# An antibody Fv against the loops of UPF0235 protein A2103_04590

A surface made mostly of loops poses an awkward chemical problem. Exposed backbone needs hydrogen-bond partners, charged side chains are already comfortable in water, and the hydrophobic groups worth burying lie scattered among them. That is the kind of site an antibody Fv faces here on UPF0235 protein A2103_04590, from Gammaproteobacteria. Every structure and outcome below is computed, and no affinity has been measured.

Target: MRSDNFYHWEKENLIVQVHAQPRAKRDEIAGVYDHALKVRIKAPPVDGKANDYLCRFLADQFEVPIRQVILKSGEHDRKKRFQIHAPQKLPKEISADDKQNRTR

Starting Fv: VH: QVQLVQSGAEVKKPGSSVKVSCRASGGTFSKSAISWVRQAPGQGLEWMGGISPFFDAAHYAQKFQGRVTITADASTSTAYMELSSLRSEDTAVYYCARGNVSIGGPVLLSVGHFAYWGQGTLVTVSS VL: AIRMTQSPSSVSASVGDRVTITCRASQSSKNKTAWYQQKPGKAPKLLIYSVSNLQSGVPSRFSGSGSGTDFTLTISSLQPEDFATYYCQQRRYNVVTFGPGTKVDIK

This is the structural model for those sequences.
């Protein structure tokens, strides 16, 4: 269960590693896998469209406007790093208390 | 058990300011936003703004931007709402309100449904 | 900001009646709609959250439904203690809007 620090906080910004799985049957956060948050999306694996879809899905899950979800790296890679500014909701895999315990 | 206890009623003159406190107990102060909602006599509920203790960040309804300041002190588990440049139409009961923190599921860091309410603080603005 | 309307603005009904209150939002809340009851001189009380979930301690005669922009609070069999004003609430991100309220009078 212990995450391998697939996320950290920079003040109000959540920095999170995401492993994207396109062509899924449903959109979902599928737990922690390979040092990343596994995210399944129904979108095809066409770079621009899949990334846009993923940003919209993450914006919905973290309850922020899409402009607060920024792809930081991995545009052409399944393993991506996102910045999410001031998320209003956290999925169960990400603890709010980890803001105070970043040295684990 | 979550409780929200507010400071007592106040009588103020126009042009002055009021600062209402809201002490939270029986829960984790840092996980859920605390909101301020007011109700003028015979009127509906009006959300003024709230603060996330987690982010130490306040957000305001547009109507109150520039006149209201919402703060929190985690060491005393107390939130404050200060309203400046008071007018007679600011006469109202002022409530603090707070949502639940989910256990074992998604955590809501912002305003949510208001499961817990303070007793209300009557602020009367008159010359 | 999201505008909210409620219908009716008031209703007078008998004990045992089915009462339905509707709430319409200018934009979808993505199921972040709640309902509150307020009696004179008291703080509001949460009845329903996330459209249809009954808050602990709330009688089962209260129910919520709806989706998108249209939401309904139903009291299946009105009781004398249900005299109150009812407010819907929508949350979108970190902004909250209350509806104007519906006053329920019991004859």
């Amino acid at each position: 269960m212990r995450s391998d620090n697939f996320y950290h906080w920079e003040k109000e910004n959540l920095i999170v590693q995401v492993h994207a799985q396109p062509r899924a049957k449903r959109d979902e956060i599928a737990g922690v896998y390979d040092h990343a948050l596994k995210v399944r999306i129904k979108a095809p694996p066409v770079d621009g469209k899949a990334n846009d879809y993923l940003c919209r899905f993450l914006a919905d899950q973290f309850e922020v406007p899409i402009r607060q979800v920024i792809l930081k790296s991995g545009e052409h890679d399944r393993k991506k790093r996102f910045q999410i500014h001031a998320p209003q909701k956290l999925p169960k895999e990400i603890s709010a208390d980890d803001k105070q315990n970043r040295t684990r | 058990q979550v409780q929200l206890v507010q400071s007592g009623a106040e009588v103020k003159k126009p042009g002055s300011s009021v600062k209402v406190s809201c002490r939270a107990s029986g829960g984790t102060f840092s996980k859920s936003a605390i909101s301020w909602v007011r109700q003028a006599p015979g009127q509906g509920l009006e959300w003024m703004g709230g603060i996330s203790p987690f982010f130490d960040a306040a957000h305001y309804a547009q109507k109150f931007q520039g006149r209201v300041t919402i703060t929190a002190d985690a060491s005393t588990s107390t939130a404050y709402m200060e309203l400046s440049s008071l007018r007679s139409e600011d006469t109202a009961v002022y409530y603090c309100a707070r949502g639940n923190v989910s256990i074992g599921g998604p955590v809501l860091l912002s305003v949510g449904h208001f499961a817990y309410w303070g007793q209300g603080t009557l602020v009367t603005v008159s010359s | 900001a999201i505008r909210m309307t409620q219908s009716p603005s008031s209703v007078s009904a008998s004990v045992g009646d089915r009462v339905t209150i509707t709430c319409r939002a200018s934009q979808s809340s993505k199921n972040k709609t709640a309902w509150y009851q307020q009696k004179p001189g008291k703080a509001p009380k949460l009845l329903i959250y996330s459209v249809s979930n009954l808050q602990s301690g709330v009688p089962s005669r209260f129910s919520g439904s709806g989706s998108g922009t249209d939401f309904t609070l139903t009291i299946s069999s009105l009781q004398p203690e249900d005299f109150a004003t009812y407010y819907c609430q929508q949350r979108r991100y970190n902004v909250v809007t209350f509806g104007p309220g519906t006053k329920v009078d019991i004859k």

Numbering runs sequentially along each chain, with no antibody scheme. Fv residues are marked heavy-chain or light-chain.

In the starting model, heavy-chain F54 and F55 cover a patch around target W9, and heavy-chain K31 pairs with target D97. In CDR-H3, heavy-chain V107 and L109 make backbone-to-backbone hydrogen bonds with target L90 and Q88, respectively. Light-chain K30 and R91 form salt bridges with target D60 and E63. This is the best design so far until a variant displaces it.

## The aromatic contacts and the Q88 segment

Relative to the starting design, heavy-chain S110D with light-chain Y93V is predicted to make the Fv a much poorer binder. The serine rests against target Q88, and the CDR-L3 tyrosine lies across target E63, V64 and P65. The variant cannot be placed reliably, so I can only infer that a charge beside Q88, the loss of a broad ring, or both, are costly.

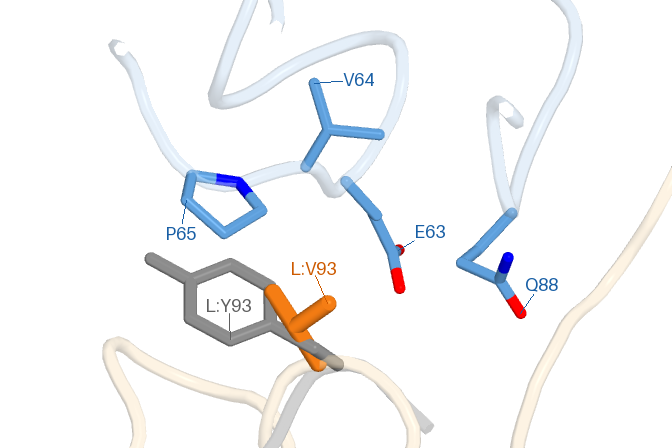
Light-chain Y93V near target E63, V64, P65 and Q88, with the old side chain gray, the new one orange and target residues blue. These views use one predicted model apiece and draw its polar contacts as dashes; only those that persist from model to model count as bonds in the text.

With heavy-chain F55T/L108V, the modelled complex seems more loosely bound. Heavy-chain F55 spans target W9, E12, A86 and P87, whereas heavy-chain L108 only grazes target E63 and Q88. No dependable pose emerges, but threonine has far less surface to offer than a phenyl ring, which makes it my first suspect.

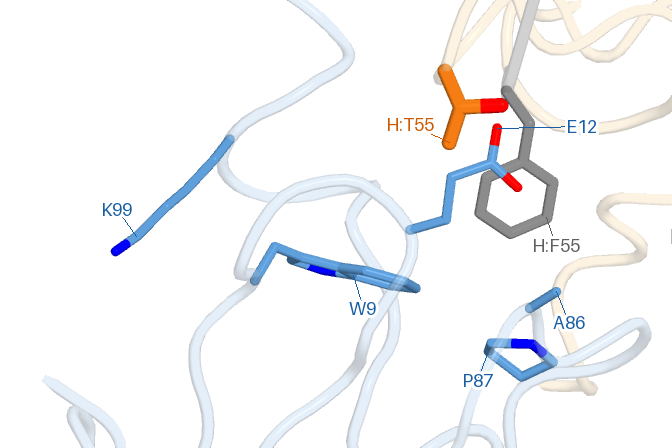
Heavy-chain F55T beside target W9, E12, A86 and P87.

The predicted interaction between the target and the variant with heavy-chain L109G and light-chain R91Q suffers. The leucine packs against target Q88 and L90, and the arginine neutralizes target E63. Glycine gives up that side chain and glutamine gives up the charge. With the docking now uncertain, I cannot say which matters more.

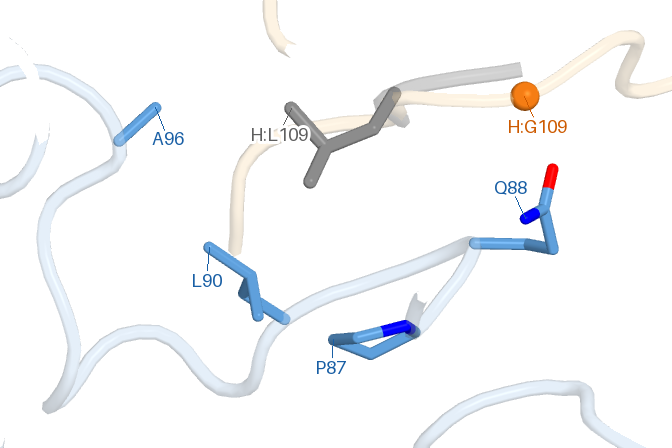
Heavy-chain L109G beside target P87, Q88, L90 and A96.

Heavy-chain F54S/S110E gives what is computed to be a far weaker binder, again without a settled pose. Serine cannot replace the ring that covers target W9 and A96, and glutamate puts a long, charged group where a small one meets target Q88. Both acids at heavy-chain 110 accompany large losses, but each comes paired with the removal of an aromatic.

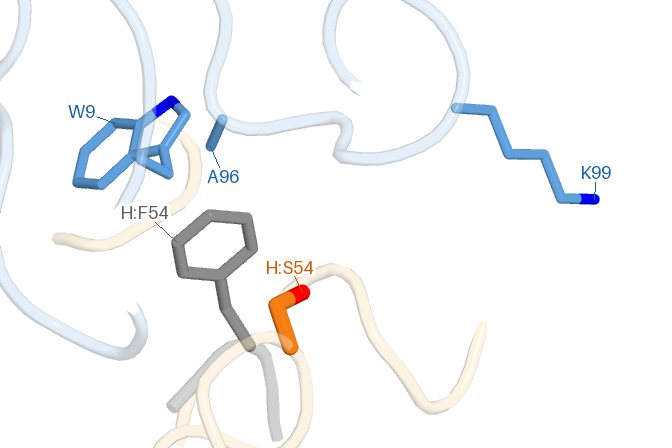
Heavy-chain F54S near target W9, A96 and K99.

## CDR-H3 along target residues 88 to 92

With heavy-chain P106D/L108E, the modelled complex seems about as tightly bound as the start. The proline only brushes target K89, L90 and K92, while the aspartate packs against K89, forms a salt bridge with it and hydrogen-bonds to the K92 backbone. However, the new glutamate sits close to target E63, charge against like charge, and light-chain K32 stops packing on E63. Gains and penalties may cancel, and neither mutation is kept.

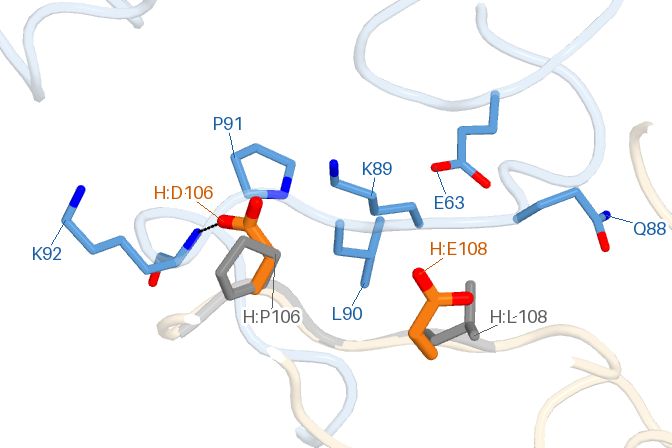
Heavy-chain P106D/L108E among target E63, Q88, K89 and K92.

The computed interaction with the heavy-chain G105Y/L108T variant weakens. The glycine has no steady target contact and the leucine has little, so the old contacts do not explain this, and the new arrangement is too uncertain to read. The mutations may disturb the shape of the loop itself.

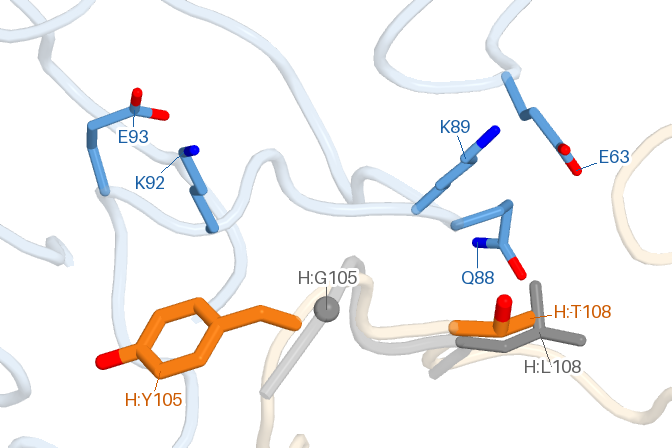
Heavy-chain G105Y/L108T near target E63, Q88, K89, K92 and E93.

Heavy-chain P106E/V107W leaves the Fv a roughly equivalent binder in the prediction. The glutamate packs against target K89 and P91 and pairs with the lysine's charge. The tryptophan keeps valine's backbone bond to target L90 and adds nothing, which suggests that this position works through its main chain. A second salt bridge to K89 thus brings no net gain, perhaps because exposed charges are already well solvated. The starting design stays.

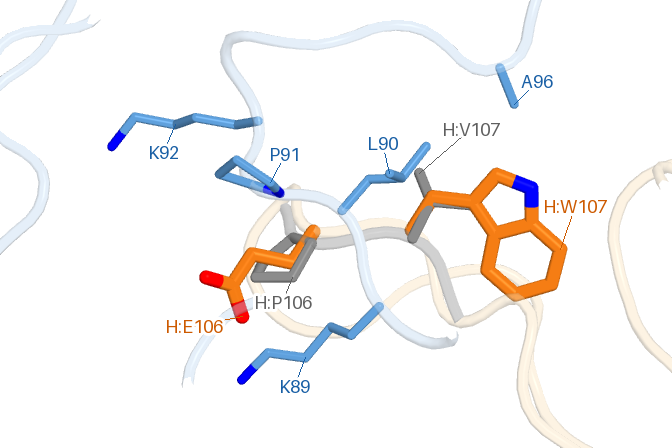
Heavy-chain P106E/V107W beside target K89, L90, P91 and K92.

With heavy-chain L109M and light-chain K30R, the modelled complex seems looser. Both changes are conservative: methionine replaces the leucine against target Q88 and L90, and arginine replaces the lysine paired with target D60. There is no trustworthy pose to inspect, but preserving hydrophobicity and charge is apparently not enough.

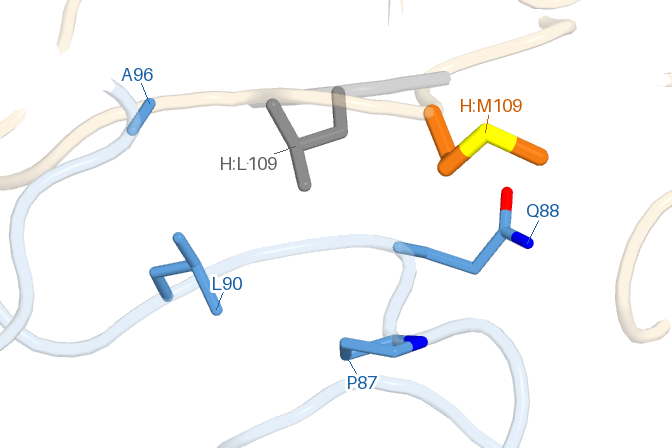
Heavy-chain L109M near target P87, Q88, L90 and A96.

The predicted interaction between the target and the heavy-chain P106T/S110G variant benefits. Threonine packs against target K89, which proline hardly reaches, and heavy-chain L108 now packs there too. Where serine leans on target Q88, glycine makes a backbone-to-backbone hydrogen bond with it. Removing the side chain plausibly lets the two main chains pair more closely, although the threonine may contribute. Both mutations are carried forward in the new best design so far.

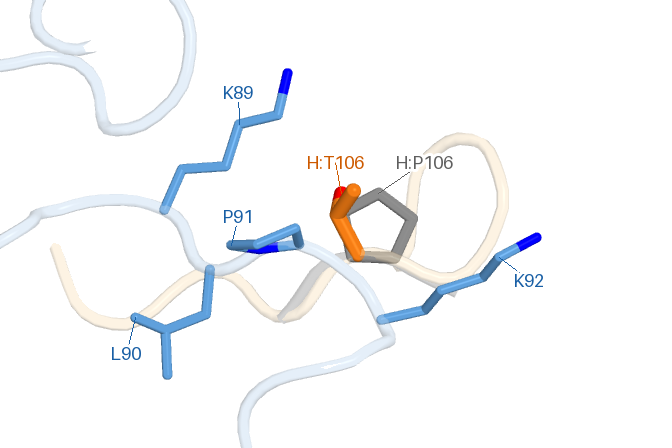
Heavy-chain P106T beside target K89, L90, P91 and K92.

Against that design, heavy-chain G104A/G110S is expected to make a poorer binder. Neither glycine nor alanine at heavy-chain 104 holds a contact with the target. Restoring the serine trades the backbone bond to target Q88 for simple packing.

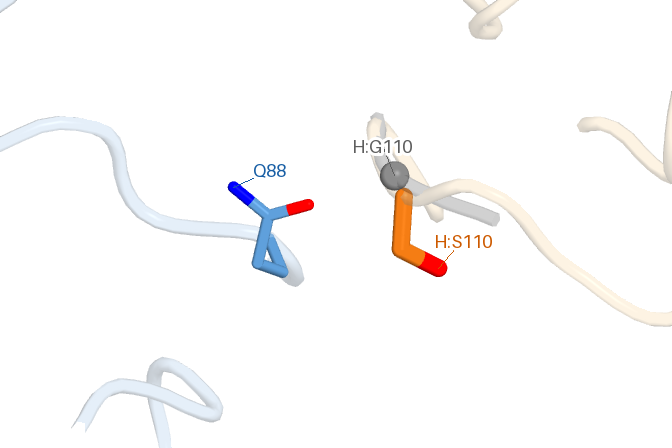
Heavy-chain G110S beside target Q88.

With heavy-chain G104S/G110S, the computed complex also seems more loosely bound. Heavy-chain 104 again stays clear of the target, and the backbone bond to target Q88 again disappears. That repetition points toward glycine at heavy-chain 110, but both variants also replace a glycine at 104 that the loop may need for its conformation.

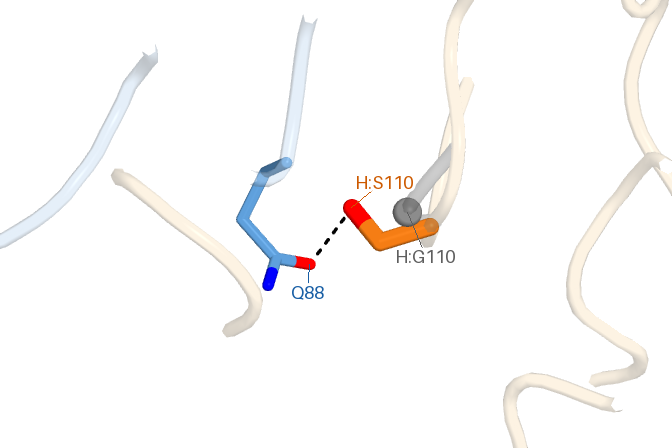
The heavy-chain G110S mutation next to target Q88.

## CDR-H2 against target E12, A86 and P87

The modelled interaction with the heavy-chain F55T/T106Y variant deteriorates. It removes the ring lying on target E12, A86 and P87, and puts a bulky one where threonine meets target K89. No convincing pose results. Since heavy-chain 106 has accommodated several residues, though none this large, I lean toward the missing phenylalanine as the cause.

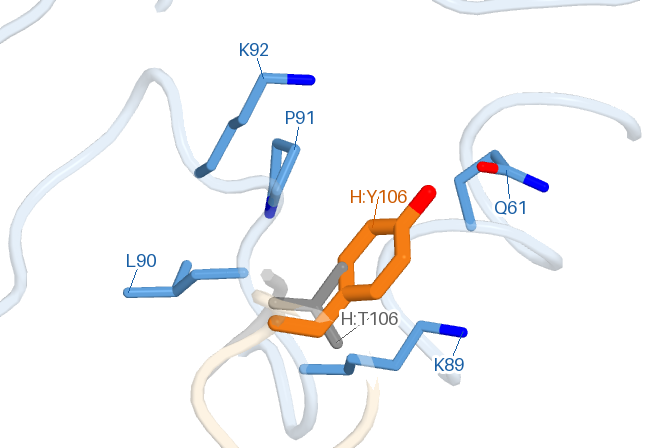
Heavy-chain T106Y near target Q61, K89, L90, P91 and K92.

Relative to the best design so far, heavy-chain S52I/F55Y is predicted to make a far better binder. Tyrosine keeps the packing on target E12, A86 and P87 and adds a hydrogen bond to the P87 backbone. A proline backbone can only accept such a bond, which suits a hydroxyl donor. The isoleucine just reaches target Q88, where serine has no steady contact.

Meanwhile, heavy-chain T106 and L108 stop packing on target K89, and light-chain K32 on target E63, so these contacts look dispensable. The tyrosine offers the clearer explanation, but the isoleucine could help by supporting neighboring loops. Both are carried forward.

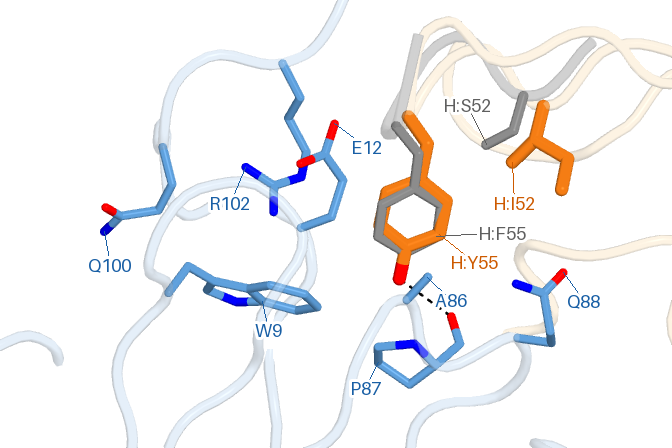
Heavy-chain S52I/F55Y near target W9, E12, A86, P87 and Q88.

With heavy-chain Y55T/G105V, the modelled complex seems much more loosely bound than that new design. Threonine packs on target W9 and E12 but loses A86, P87 and the backbone hydrogen bond, so a hydroxyl on a short side chain appears to be no substitute. Valine merely skims target K92, as glycine does, and heavy-chain K31 loses its packing on target A96. Every variant with threonine at heavy-chain 55 has now fared worse.

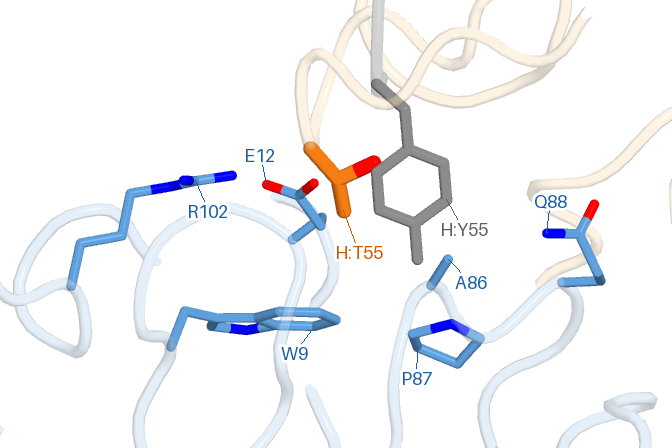
Heavy-chain Y55T beside target W9, E12, A86, P87 and Q88.

## Side-chain shape across the three loops

The predicted interaction between the target and the heavy-chain F54W/L109V variant suffers badly. Tryptophan still covers target W9 and A96, and valine retains both the backbone bond to target Q88 and the packing on Q88 and L90. Heavy-chain T106 even regains target K89, and light-chain K32 repacks on target E63. The contacts do not account for the loss; the same partners may simply fit less well.

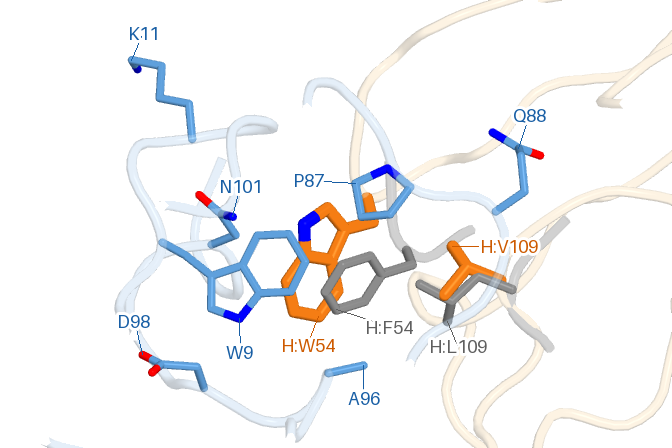
Heavy-chain F54W/L109V near target W9, P87, Q88 and A96.

Heavy-chain Y55R/G110W yields a much weaker binder by computation, with no reliable placement on the target. Arginine could in principle pair with target E12, but it lacks the ring that lies over A86 and P87. Tryptophan adds the largest possible side chain just where the backbone approaches target Q88. Either could plausibly disrupt the fit.

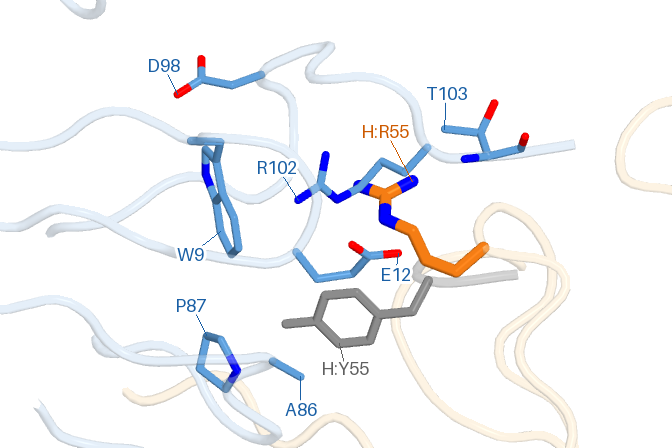
Heavy-chain Y55R, laid onto the earlier design's pose, near target W9, E12, A86 and P87.

With heavy-chain L109F and light-chain Y93V, the predicted complex seems far looser. Phenylalanine keeps leucine's contacts and extends to target A96, while heavy-chain K31 loses its own packing there. The valine still touches target V64 and P65, and packing returns between heavy-chain L108 and target K89, and between light-chain K32 and target E63. These contacts give no clear explanation. Crowding near A96 is possible, as is thinner coverage by valine, which features in both Y93V variants' large losses.

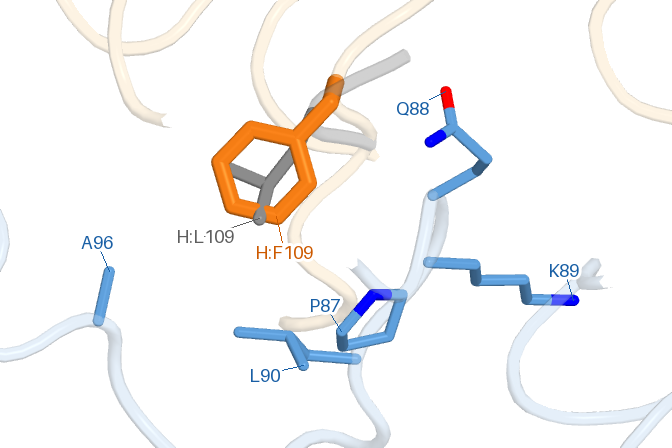
Heavy-chain L109F beside target P87, Q88, K89, L90 and A96.

## What this target wants

The best design overall carries heavy-chain S52I/F55Y/P106T/S110G and an unchanged light chain. It is predicted to bind far better than the start, with moderate confidence in the modelled interface.

Final Fv: VH: QVQLVQSGAEVKKPGSSVKVSCRASGGTFSKSAISWVRQAPGQGLEWMGGIIPFYDAAHYAQKFQGRVTITADASTSTAYMELSSLRSEDTAVYYCARGNVSIGGTVLLGVGHFAYWGQGTLVTVSS VL: AIRMTQSPSSVSASVGDRVTITCRASQSSKNKTAWYQQKPGKAPKLLIYSVSNLQSGVPSRFSGSGSGTDFTLTISSLQPEDFATYYCQQRRYNVVTFGPGTKVDIK

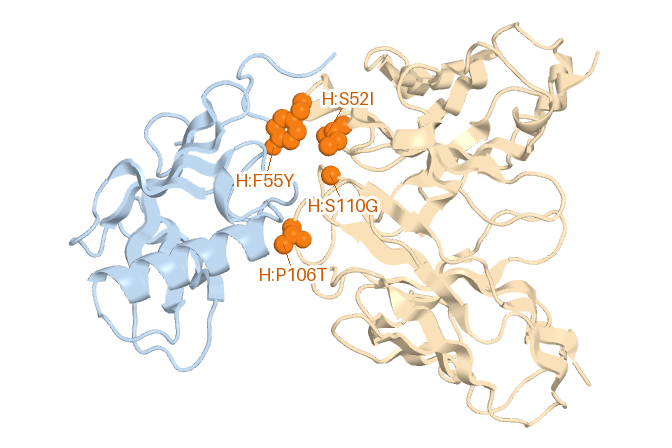
The final complex, with the target pale blue, the Fv pale orange and side chains that differ from the start as orange spheres.

The predictions favor two aromatics in CDR-H2: phenylalanine at heavy-chain 54 against target W9 and A96, and tyrosine at 55 to cover E12, A86 and P87 and hydrogen-bond to the P87 backbone. Isoleucine at heavy-chain 52 accompanies that tyrosine. In CDR-H3 they favor main-chain pairing with target Q88 and L90 through heavy-chain 107, 109 and 110, with leucine at 109 and glycine at 110. Heavy-chain 106 and 107 seem more tolerant.

Around this core, the favored design keeps positive charges facing target acids, with heavy-chain K31 at D97 and light-chain K32 and R91 at E63. Light-chain Y93 covers target V64 and P65, and light-chain N94 hydrogen-bonds to target Q88.

Because the mutations come in pairs, the warnings are inferences. The predictions discourage losing the aromatic rings, reshaping heavy-chain L109, putting charge or bulk at heavy-chain 110, and replacing the glycines at heavy-chain 104 and 105. Extra salt bridges to target K89 bring no evident reward. The modelled gains come with small side-chain changes that add hydrogen bonds to the target's exposed backbone.